Interviewer: The target is an HMA domain-containing protein from Bifidobacteriaceae: MNTATLKLDTLTCPSCMLKIEAAARNVPGVDQDTVHVSFANSKVTFRFDEDLTDAQTVAHAIEKVGYPVLSTRTAAQR

The starting binder is an antibody Fv: VH: EVQLQQSGPELVKPGASVKMSCKASGYDFTRHAMHWNKQSHGKSLEWIGYILAAYDMTGYNHKFKGKATLTVDKSSSTAYMDVRTLTSEDSAVYYCGREDPPAIDYWGQGTTLTVSS VL: DVLMTQTPLSLPVSLGDQASISCRSSQTLSSESGNTTLEWYLQKPGQSPKLLIYKASNRYSGVPDRFSGSGSGTDFTLKISRVEAEDLGVYYCFQMFKEPSTFGGGTKLEIK

The two are predicted to dock like this:
Amino acid sequence: MNTATLKLDTLTCPSCMLKIEAAARNVPGVDQDTVHVSFANSKVTFRFDEDLTDAQTVAHAIEKVGYPVLSTRTAAQR
Amino acid sequence: EVQLQQSGPELVKPGASVKMSCKASGYDFTRHAMHWNKQSHGKSLEWIGYILAAYDMTGYNHKFKGKATLTVDKSSSTAYMDVRTLTSEDSAVYYCGREDPPAIDYWGQGTTLTVSS
Amino acid sequence: DVLMTQTPLSLPVSLGDQASISCRSSQTLSSESGNTTLEWYLQKPGQSPKLLIYKASNRYSGVPDRFSGSGSGTDFTLKISRVEAEDLGVYYCFQMFKEPSTFGGGTKLEIK
């Protein structure tokens, strides 16, 4: 599995974290228990199976529920 | 239907503390931040802070840090605010409000706090 | 802290008039992506505030279409195309863009 970090546009409502978390968790290939939303840093981190998905697919899912993604970063993990 | 039922009015002496409640119903309590706001008589609203139970997360207006403490009881879907070291400037109506992103869409009826010698 | 300045403080109107209420913030409420976080609330006498507008221009469910919000950056306007008796009360703008969240001082809409 690989790790992704998504930088979001400034998060302004605490409850929005739950909508973003759900959008990421619903993407097949995302390790649901690793999805973490940082309100203060406006970032989302997660692990994913690179055979099933990629960071851009998750970014599109988050944008679809109303939260712009400014950049993505992927790192290999064991 | 969403309802926020706040505890009744409080008359207290300076230097005491008070703990007021906001009981939520009609929605998933832990997935929506609860905001608290203060309104002194004849004045505008002042934001105190929020609590989001799903993440055990709070945010406070620096003006109320150390003055107000926000907690929840998940089993009863109740939010609490404890206001300490009361002075006459704490006399106000206090509102709880549910955040349904991106706004506070339901407000409780308010709890009137009167701090008097 | 973001200062929210509302004008006018009091707005006397006749029923059926158009009303316009201004809210100005001391710093931008718009993100780099252009998303704007500004809300309008109405507090009728003896009642809790009620949400009218979110994201500067979006009407909340059940809010009549005579209410409209506009603006971005630091300058925001709430308009009421034809004032009705049920519209009387105090209007507050509110920002949740930068902590601490802050309200405007309020604008009282009243019959002249």

Where do they meet?

Designer: The heavy chain covers Cys13, the helix from Pro14 to Glu21, and Phe39. The light chain reaches the loops around Asp9, Thr12 and Pro68. Target residues have no prefix, while binder residues carry H: or L: and are numbered sequentially along each chain. All structures and binding effects here are computed, with nothing measured in an experiment.

Interviewer: What does the first trial change?

Designer: It makes H:Pro101→Glu in CDR-H3 and L:Ser33→Thr in CDR-L1. The proline touches Cys13, Ser15, Cys16 and Lys19; the serine hydrogen-bonds to Asp9 and touches Pro68. The pair ranks about level with the start, which remains the current lead. Glutamate forms a salt bridge with Lys19 and a hydrogen bond to Tyr67 but leaves Ser15 and Cys16, while threonine loses Pro68. Gains and losses may cancel.

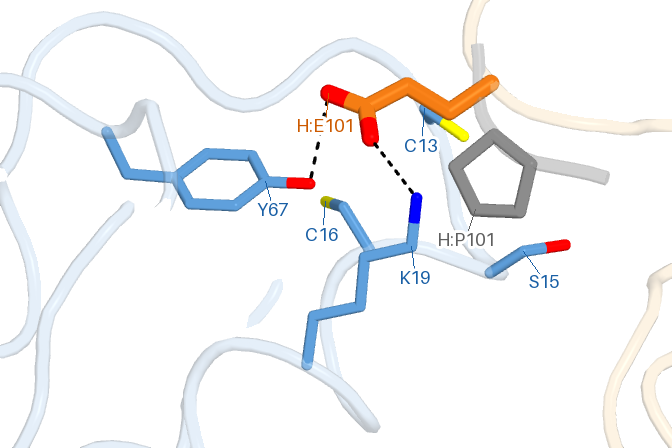
H:Pro101→Glu, with the old side chain gray, the new one orange, and target residues including Cys13, Lys19 and Tyr67 blue. In every panel, a dashed line is a polar contact in that particular model; the text goes by what most predictions agree on, which may be fewer bonds.

Interviewer: What about L:Ser33→Ala with L:Thr37→Ser?

Designer: The serine lies against Asp9 and Pro68, and the threonine, also in CDR-L1, grazes Thr12. This pair is predicted to boost binding and becomes the current lead. Alanine keeps both neighbors, with a backbone hydrogen bond to Asp9, and L:Ser37 still only brushes Thr12. Such similar contacts don't explain the gain or show which edit matters.

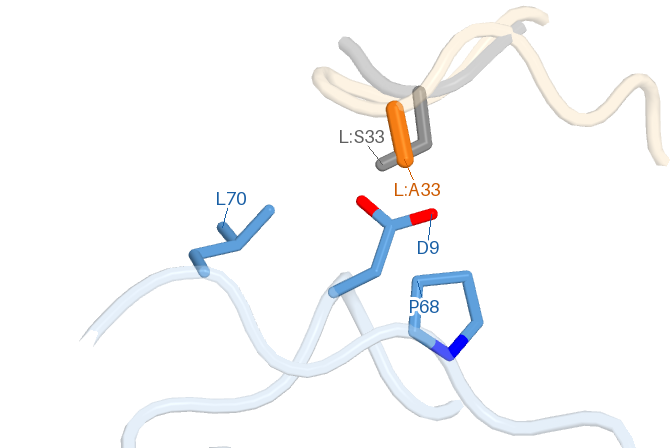
L:Ser33→Ala beside Asp9, Pro68 and Leu70.

Interviewer: And L:Phe97→Leu on that design?

Designer: This CDR-L3 ring rests on Thr10 and Thr12. The ranking hardly moves, so phenylalanine stays. Leucine keeps only Thr10, suggesting that the ring's contact with Thr12 is dispensable.

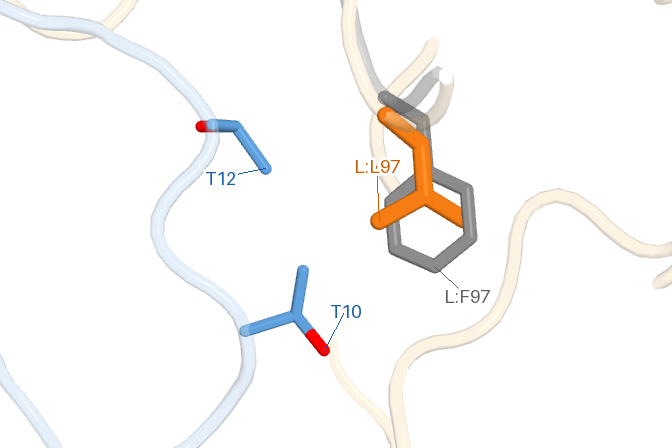
L:Phe97→Leu beside Thr10 and Thr12.

Interviewer: How does L:Ala33→Phe fare?

Designer: It replaces the alanine next to Asp9 and Pro68, and the calculation strongly disfavors it. Phenylalanine touches Leu70 instead, and the backbone hydrogen bonds from positions L:32 and L:33 to Asp9 disappear. The ring probably displaces the loop.

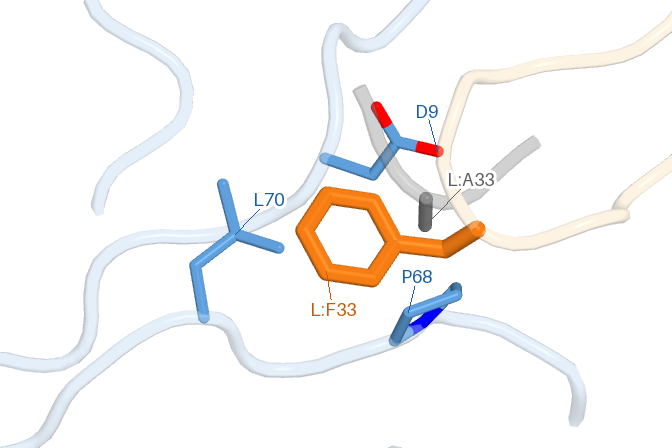
L:Ala33→Phe with Asp9, Pro68 and Leu70.

Interviewer: What happens with H:Tyr50→Lys?

Designer: That CDR-H2 tyrosine lies against Pro14. The variant ranks far lower. Lysine still reaches Pro14, but H:Ala33 loses that contact and H:Pro101 loses Lys19. A flexible, charged chain is probably a poor substitute for an aromatic face against proline's nonpolar ring.

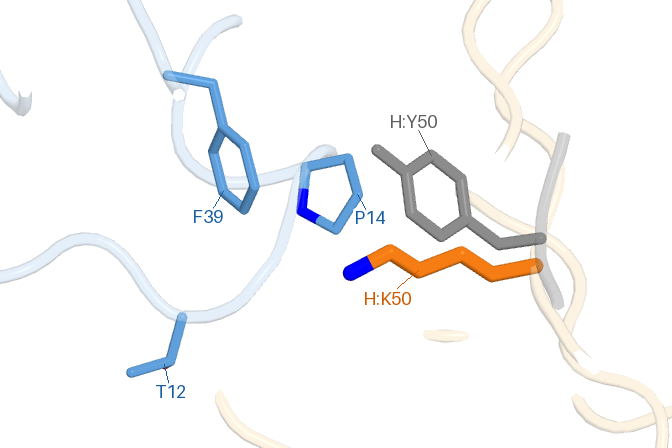
H:Tyr50→Lys near Thr12, Pro14 and Phe39.

Interviewer: And H:Leu52→His together with L:Phe97→Thr?

Designer: In the current lead, the CDR-H2 leucine touches Pro14 and Leu18, and the phenylalanine touches Thr10 and Thr12. The pair is predicted to diminish binding sharply. Histidine keeps leucine's partners, while threonine only skims Thr12. Both edits make hydrophobic positions more polar, which may be the cost, though their shares are unknown.

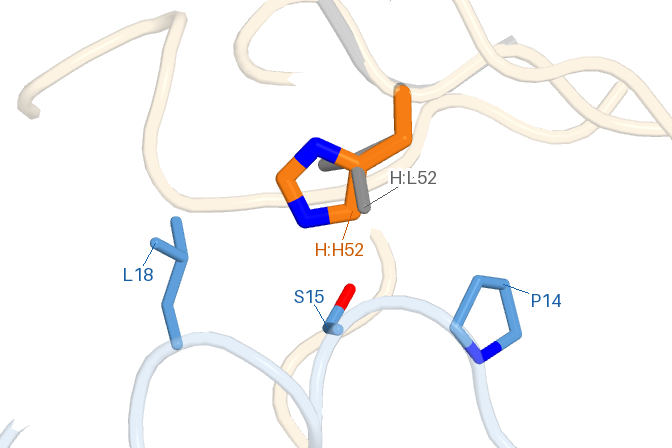
H:Leu52→His beside Pro14, Ser15 and Leu18.

Interviewer: What of H:Tyr55→Ser with L:Ser31→Tyr?

Designer: The CDR-H2 tyrosine covers Met17 and Leu18 and hydrogen-bonds to Glu21; the CDR-L1 serine hydrogen-bonds to Asp9. This trial ranks far lower. The variant cannot be placed reliably on the target, so its contacts are unknown. Removing a ring from the helix or crowding Asp9 could each be responsible.

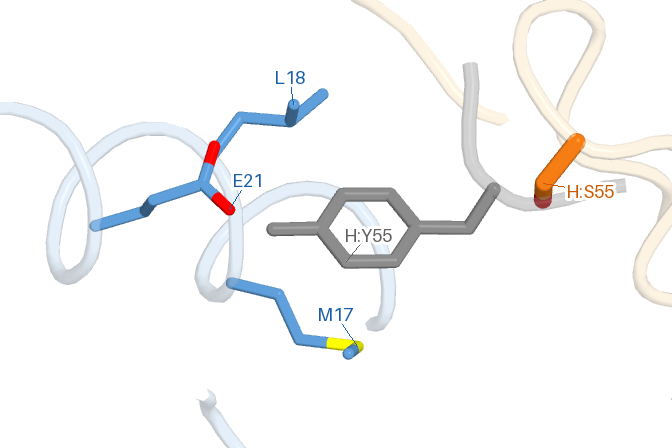
H:Tyr55→Ser near Met17, Leu18 and Glu21, with the variant laid onto the earlier design's pose.

Interviewer: How about L:Ala33→Leu plus L:Phe97→Ile?

Designer: Alanine sits by Asp9 and Pro68, phenylalanine by Thr10 and Thr12. The combination is disfavored by the calculation. Leucine adds Leu70 but gives up the backbone hydrogen bond to Asp9, and isoleucine loses Thr10. The added nonpolar contact apparently fails to repay those losses.

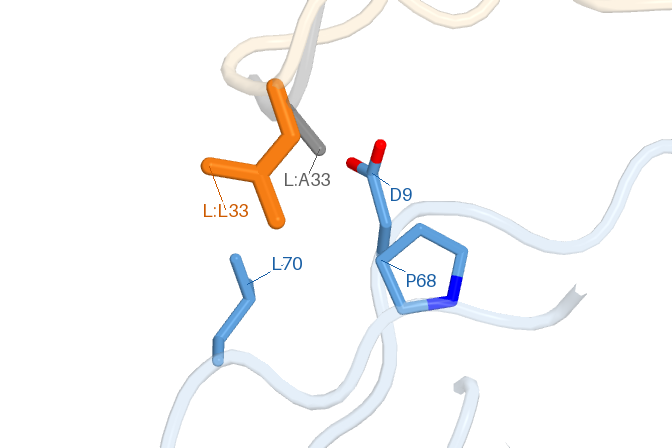
L:Ala33→Leu with Asp9, Pro68 and Leu70.

Interviewer: And H:Tyr55→Met with L:Ala33→Tyr?

Designer: The original tyrosine spans Met17, Leu18 and Glu21, and the alanine meets Asp9 and Pro68. Together the edits are predicted to diminish binding greatly. Methionine keeps the hydrophobic partners without bonding to Glu21. The new tyrosine touches Asp9 and Leu70, but positions L:32 and L:33 lose their backbone bonds to Asp9. Missing hydrogen bonds on either chain could account for it.

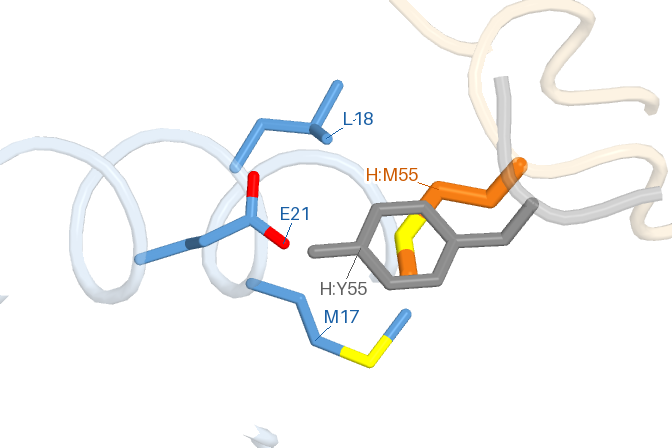
H:Tyr55→Met beside Met17, Leu18 and Glu21.

Interviewer: What do H:Tyr50→Phe and H:Tyr55→Asn do?

Designer: The first tyrosine contacts Pro14, the second Met17, Leu18 and Glu21. The design ranks lower. Phenylalanine preserves the Pro14 contact, whereas asparagine scarcely reaches Met17, and CDR-H3 loses some packing against Ser15 and Lys19. Uncovering the helix seems the likelier cause, although neither edit is tried alone.

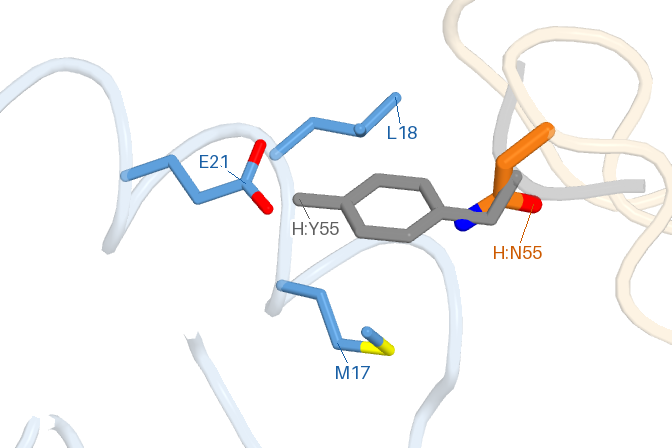
H:Tyr55→Asn near Met17, Leu18 and Glu21.

Interviewer: What happens with L:Met96→Arg?

Designer: This CDR-L3 methionine touches Cys13. The edit is favored by the calculation and joins the current lead. Arginine itself only grazes Thr12 and Cys13. Elsewhere, L:Ser37 gains a hydrogen bond to Thr12, while L:Phe97 loses Thr12 and H:Ala33 loses Pro14. The benefit may be indirect, as no salt bridge to the target appears.

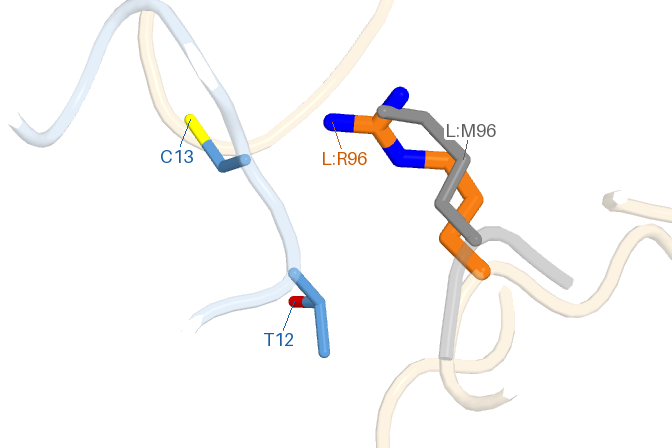
L:Met96→Arg beside Thr12 and Cys13.

Interviewer: And H:Leu52→Phe with L:Phe97→Leu?

Designer: The old residues now touch just Pro14 and Thr10, respectively. Predicted binding is essentially unchanged, and neither edit is kept. H:Phe52 spreads over Pro14, Ser15, Met17 and Leu18, and L:Leu97 retains Thr10. L:Arg96 settles against Thr12, but L:Ser37 loses its hydrogen bond there, perhaps offsetting the wider packing.

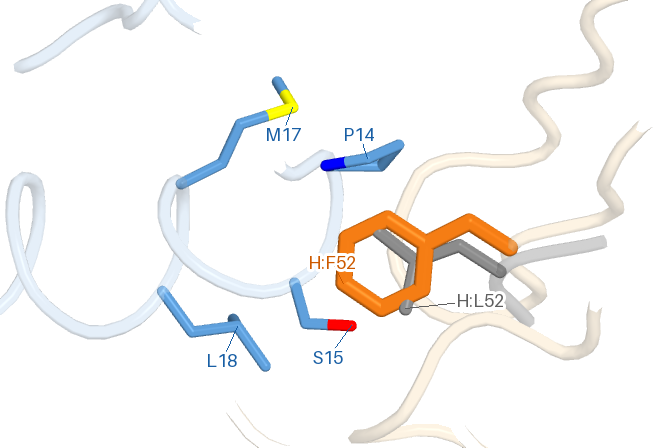
H:Leu52→Phe with Pro14, Ser15, Met17 and Leu18.

Interviewer: How does H:Tyr50→Thr fare alongside L:Ala33→Leu?

Designer: These replace the ring on Pro14 and the methyl group by Asp9 and Pro68. The calculation strongly disfavors the pair. Threonine hardly reaches Pro14. Leucine again adds Leu70, while its own backbone bond to Asp9 and that of L:Glu32 vanish. One side chain is plausibly too short and the other too bulky.

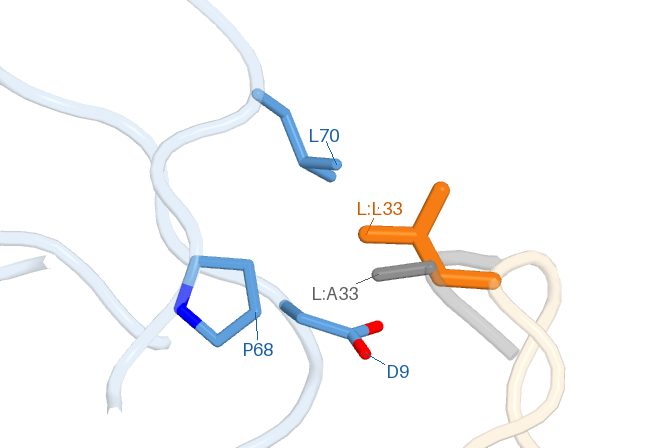
L:Ala33→Leu near Asp9, Pro68 and Leu70.

Interviewer: What about H:Ala33→Val, on the heavy chain?

Designer: This CDR-H1 alanine makes a backbone hydrogen bond to Ser15. Valine ranks far lower. It touches Pro14 and Ser15, but the bond is gone, and H:Glu99 and H:Pro101 lose packing against Ser15 and Lys19, respectively. There seems to be too little room for a branched side chain.

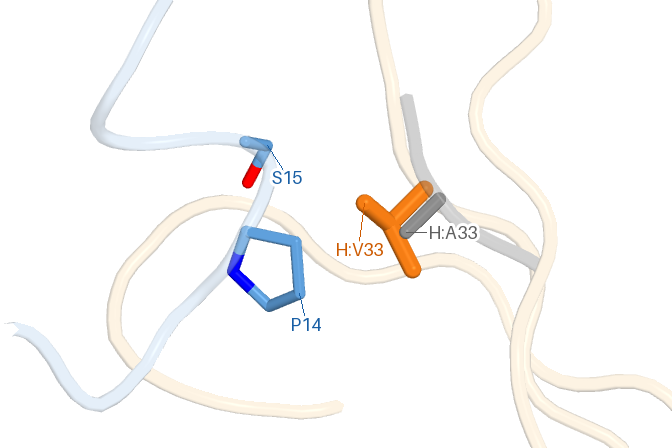
H:Ala33→Val beside Pro14 and Ser15.

Interviewer: And H:Glu99→Leu?

Designer: The CDR-H3 glutamate touches Cys13 and hydrogen-bonds to both the backbone and side chain of Ser15. Replacing it is predicted to diminish binding markedly. Leucine keeps only Cys13, and H:Ala33 also loses its bond to Ser15. A carboxylate can accept hydrogen bonds from an amide and a hydroxyl near a helix's start; a hydrocarbon cannot, which likely explains the drop.

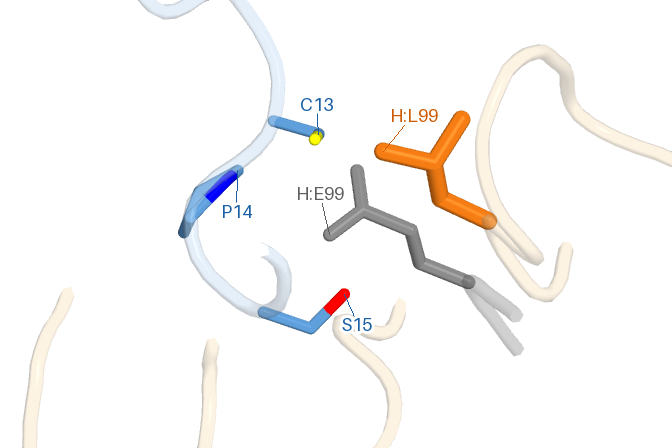
H:Glu99→Leu with Cys13, Pro14 and Ser15.

Interviewer: What comes of H:Leu52→Tyr with H:Glu99→Gly?

Designer: Leucine rests on Pro14, while glutamate holds Cys13 and Ser15. The result ranks far lower. Tyrosine reaches Pro14, Ser15 and Leu18, but glycine makes no lasting contact, and the H:Ala33 bond to Ser15 goes again. Given the previous trial, losing glutamate is the likelier cause.

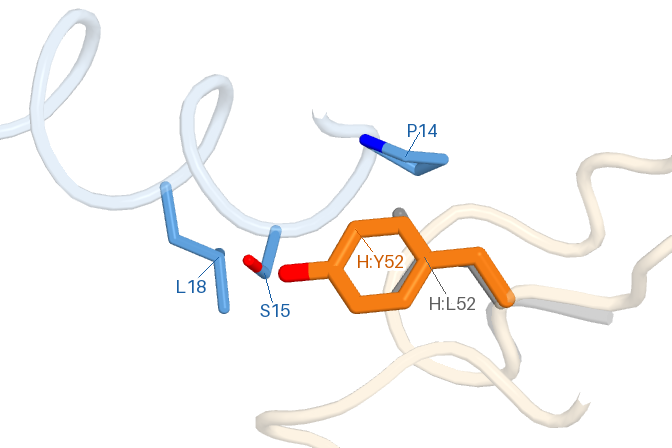
H:Leu52→Tyr beside Pro14, Ser15 and Leu18.

Interviewer: And H:Tyr55→Trp with L:Arg96→Leu?

Designer: Tyrosine covers Met17 and Leu18 and bonds to Glu21; arginine brushes Thr12 and Cys13. This pair is heavily disfavored by the calculation. Tryptophan touches tyrosine's partners plus Val37 but lacks the Glu21 hydrogen bond. Leucine only skims Thr12, and L:Ser37 loses its bond there. Either polar loss may outweigh the larger ring's contacts.

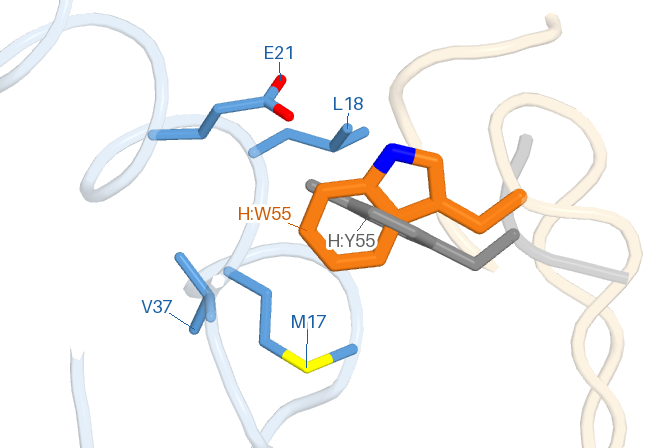
H:Tyr55→Trp with Met17, Leu18, Glu21 and Val37.

Interviewer: How about H:Pro101→Ser with L:Glu32→Leu?

Designer: Proline contacts Cys13, Ser15, Cys16 and Lys19. The CDR-L1 glutamate touches Leu70 and has a backbone bond to Asp9. The ranking is about the same, so the current lead stands. Serine keeps only Lys19, though H:Pro102 picks up Cys13, possibly compensating. Leucine preserves both of glutamate's interactions, which apparently need no charge.

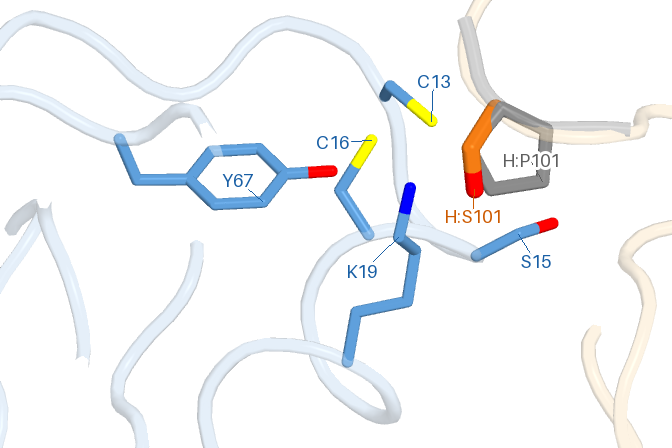
H:Pro101→Ser near Cys13, Ser15, Cys16 and Lys19.

Interviewer: Which design is best overall?

Designer: The one carrying L:Ser33→Ala, L:Thr37→Ser and L:Met96→Arg. It ranks far higher than the start, and its interface is predicted with confidence. Its sequence is: VH: EVQLQQSGPELVKPGASVKMSCKASGYDFTRHAMHWNKQSHGKSLEWIGYILAAYDMTGYNHKFKGKATLTVDKSSSTAYMDVRTLTSEDSAVYYCGREDPPAIDYWGQGTTLTVSS VL: DVLMTQTPLSLPVSLGDQASISCRSSQTLSSEAGNTSLEWYLQKPGQSPKLLIYKASNRYSGVPDRFSGSGSGTDFTLKISRVEAEDLGVYYCFQRFKEPSTFGGGTKLEIK

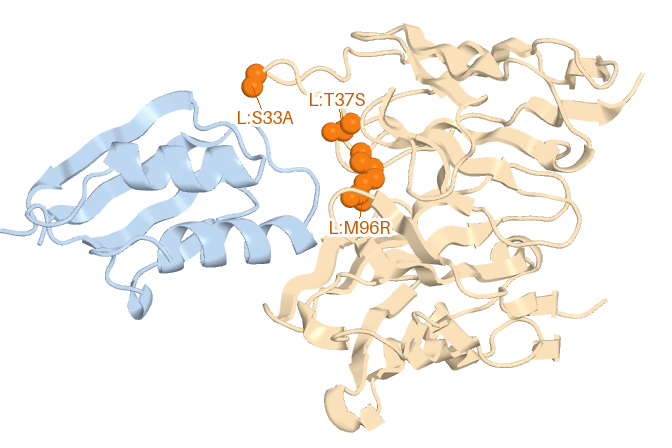
The whole final complex, with the target pale blue, the binder pale orange, and side chains that differ from the start as orange spheres.

Interviewer: So what does this target want from a binder?

Designer: On the helix, the predictions favor hydrogen bonds to Ser15 from the carboxylate of H:Glu99 and the backbone of a small H:Ala33, with the aromatic H:Tyr50 against Pro14. They also favor H:Tyr55, which covers Met17 and Leu18 while bonding to Glu21, although its replacements all come paired with other edits.

On the loops, they favor a small L:Ala33 that lets the CDR-L1 backbone approach Asp9, along with L:Ser37 and L:Arg96 near Thr12. Positions H:52, H:101, L:32 and L:97 accept some substitutions without a clear gain.

They disfavor bulk at position 33 of either chain, lysine at H:50, and trading away hydrogen bonds to Ser15, Asp9 or Glu21 for more nonpolar contact.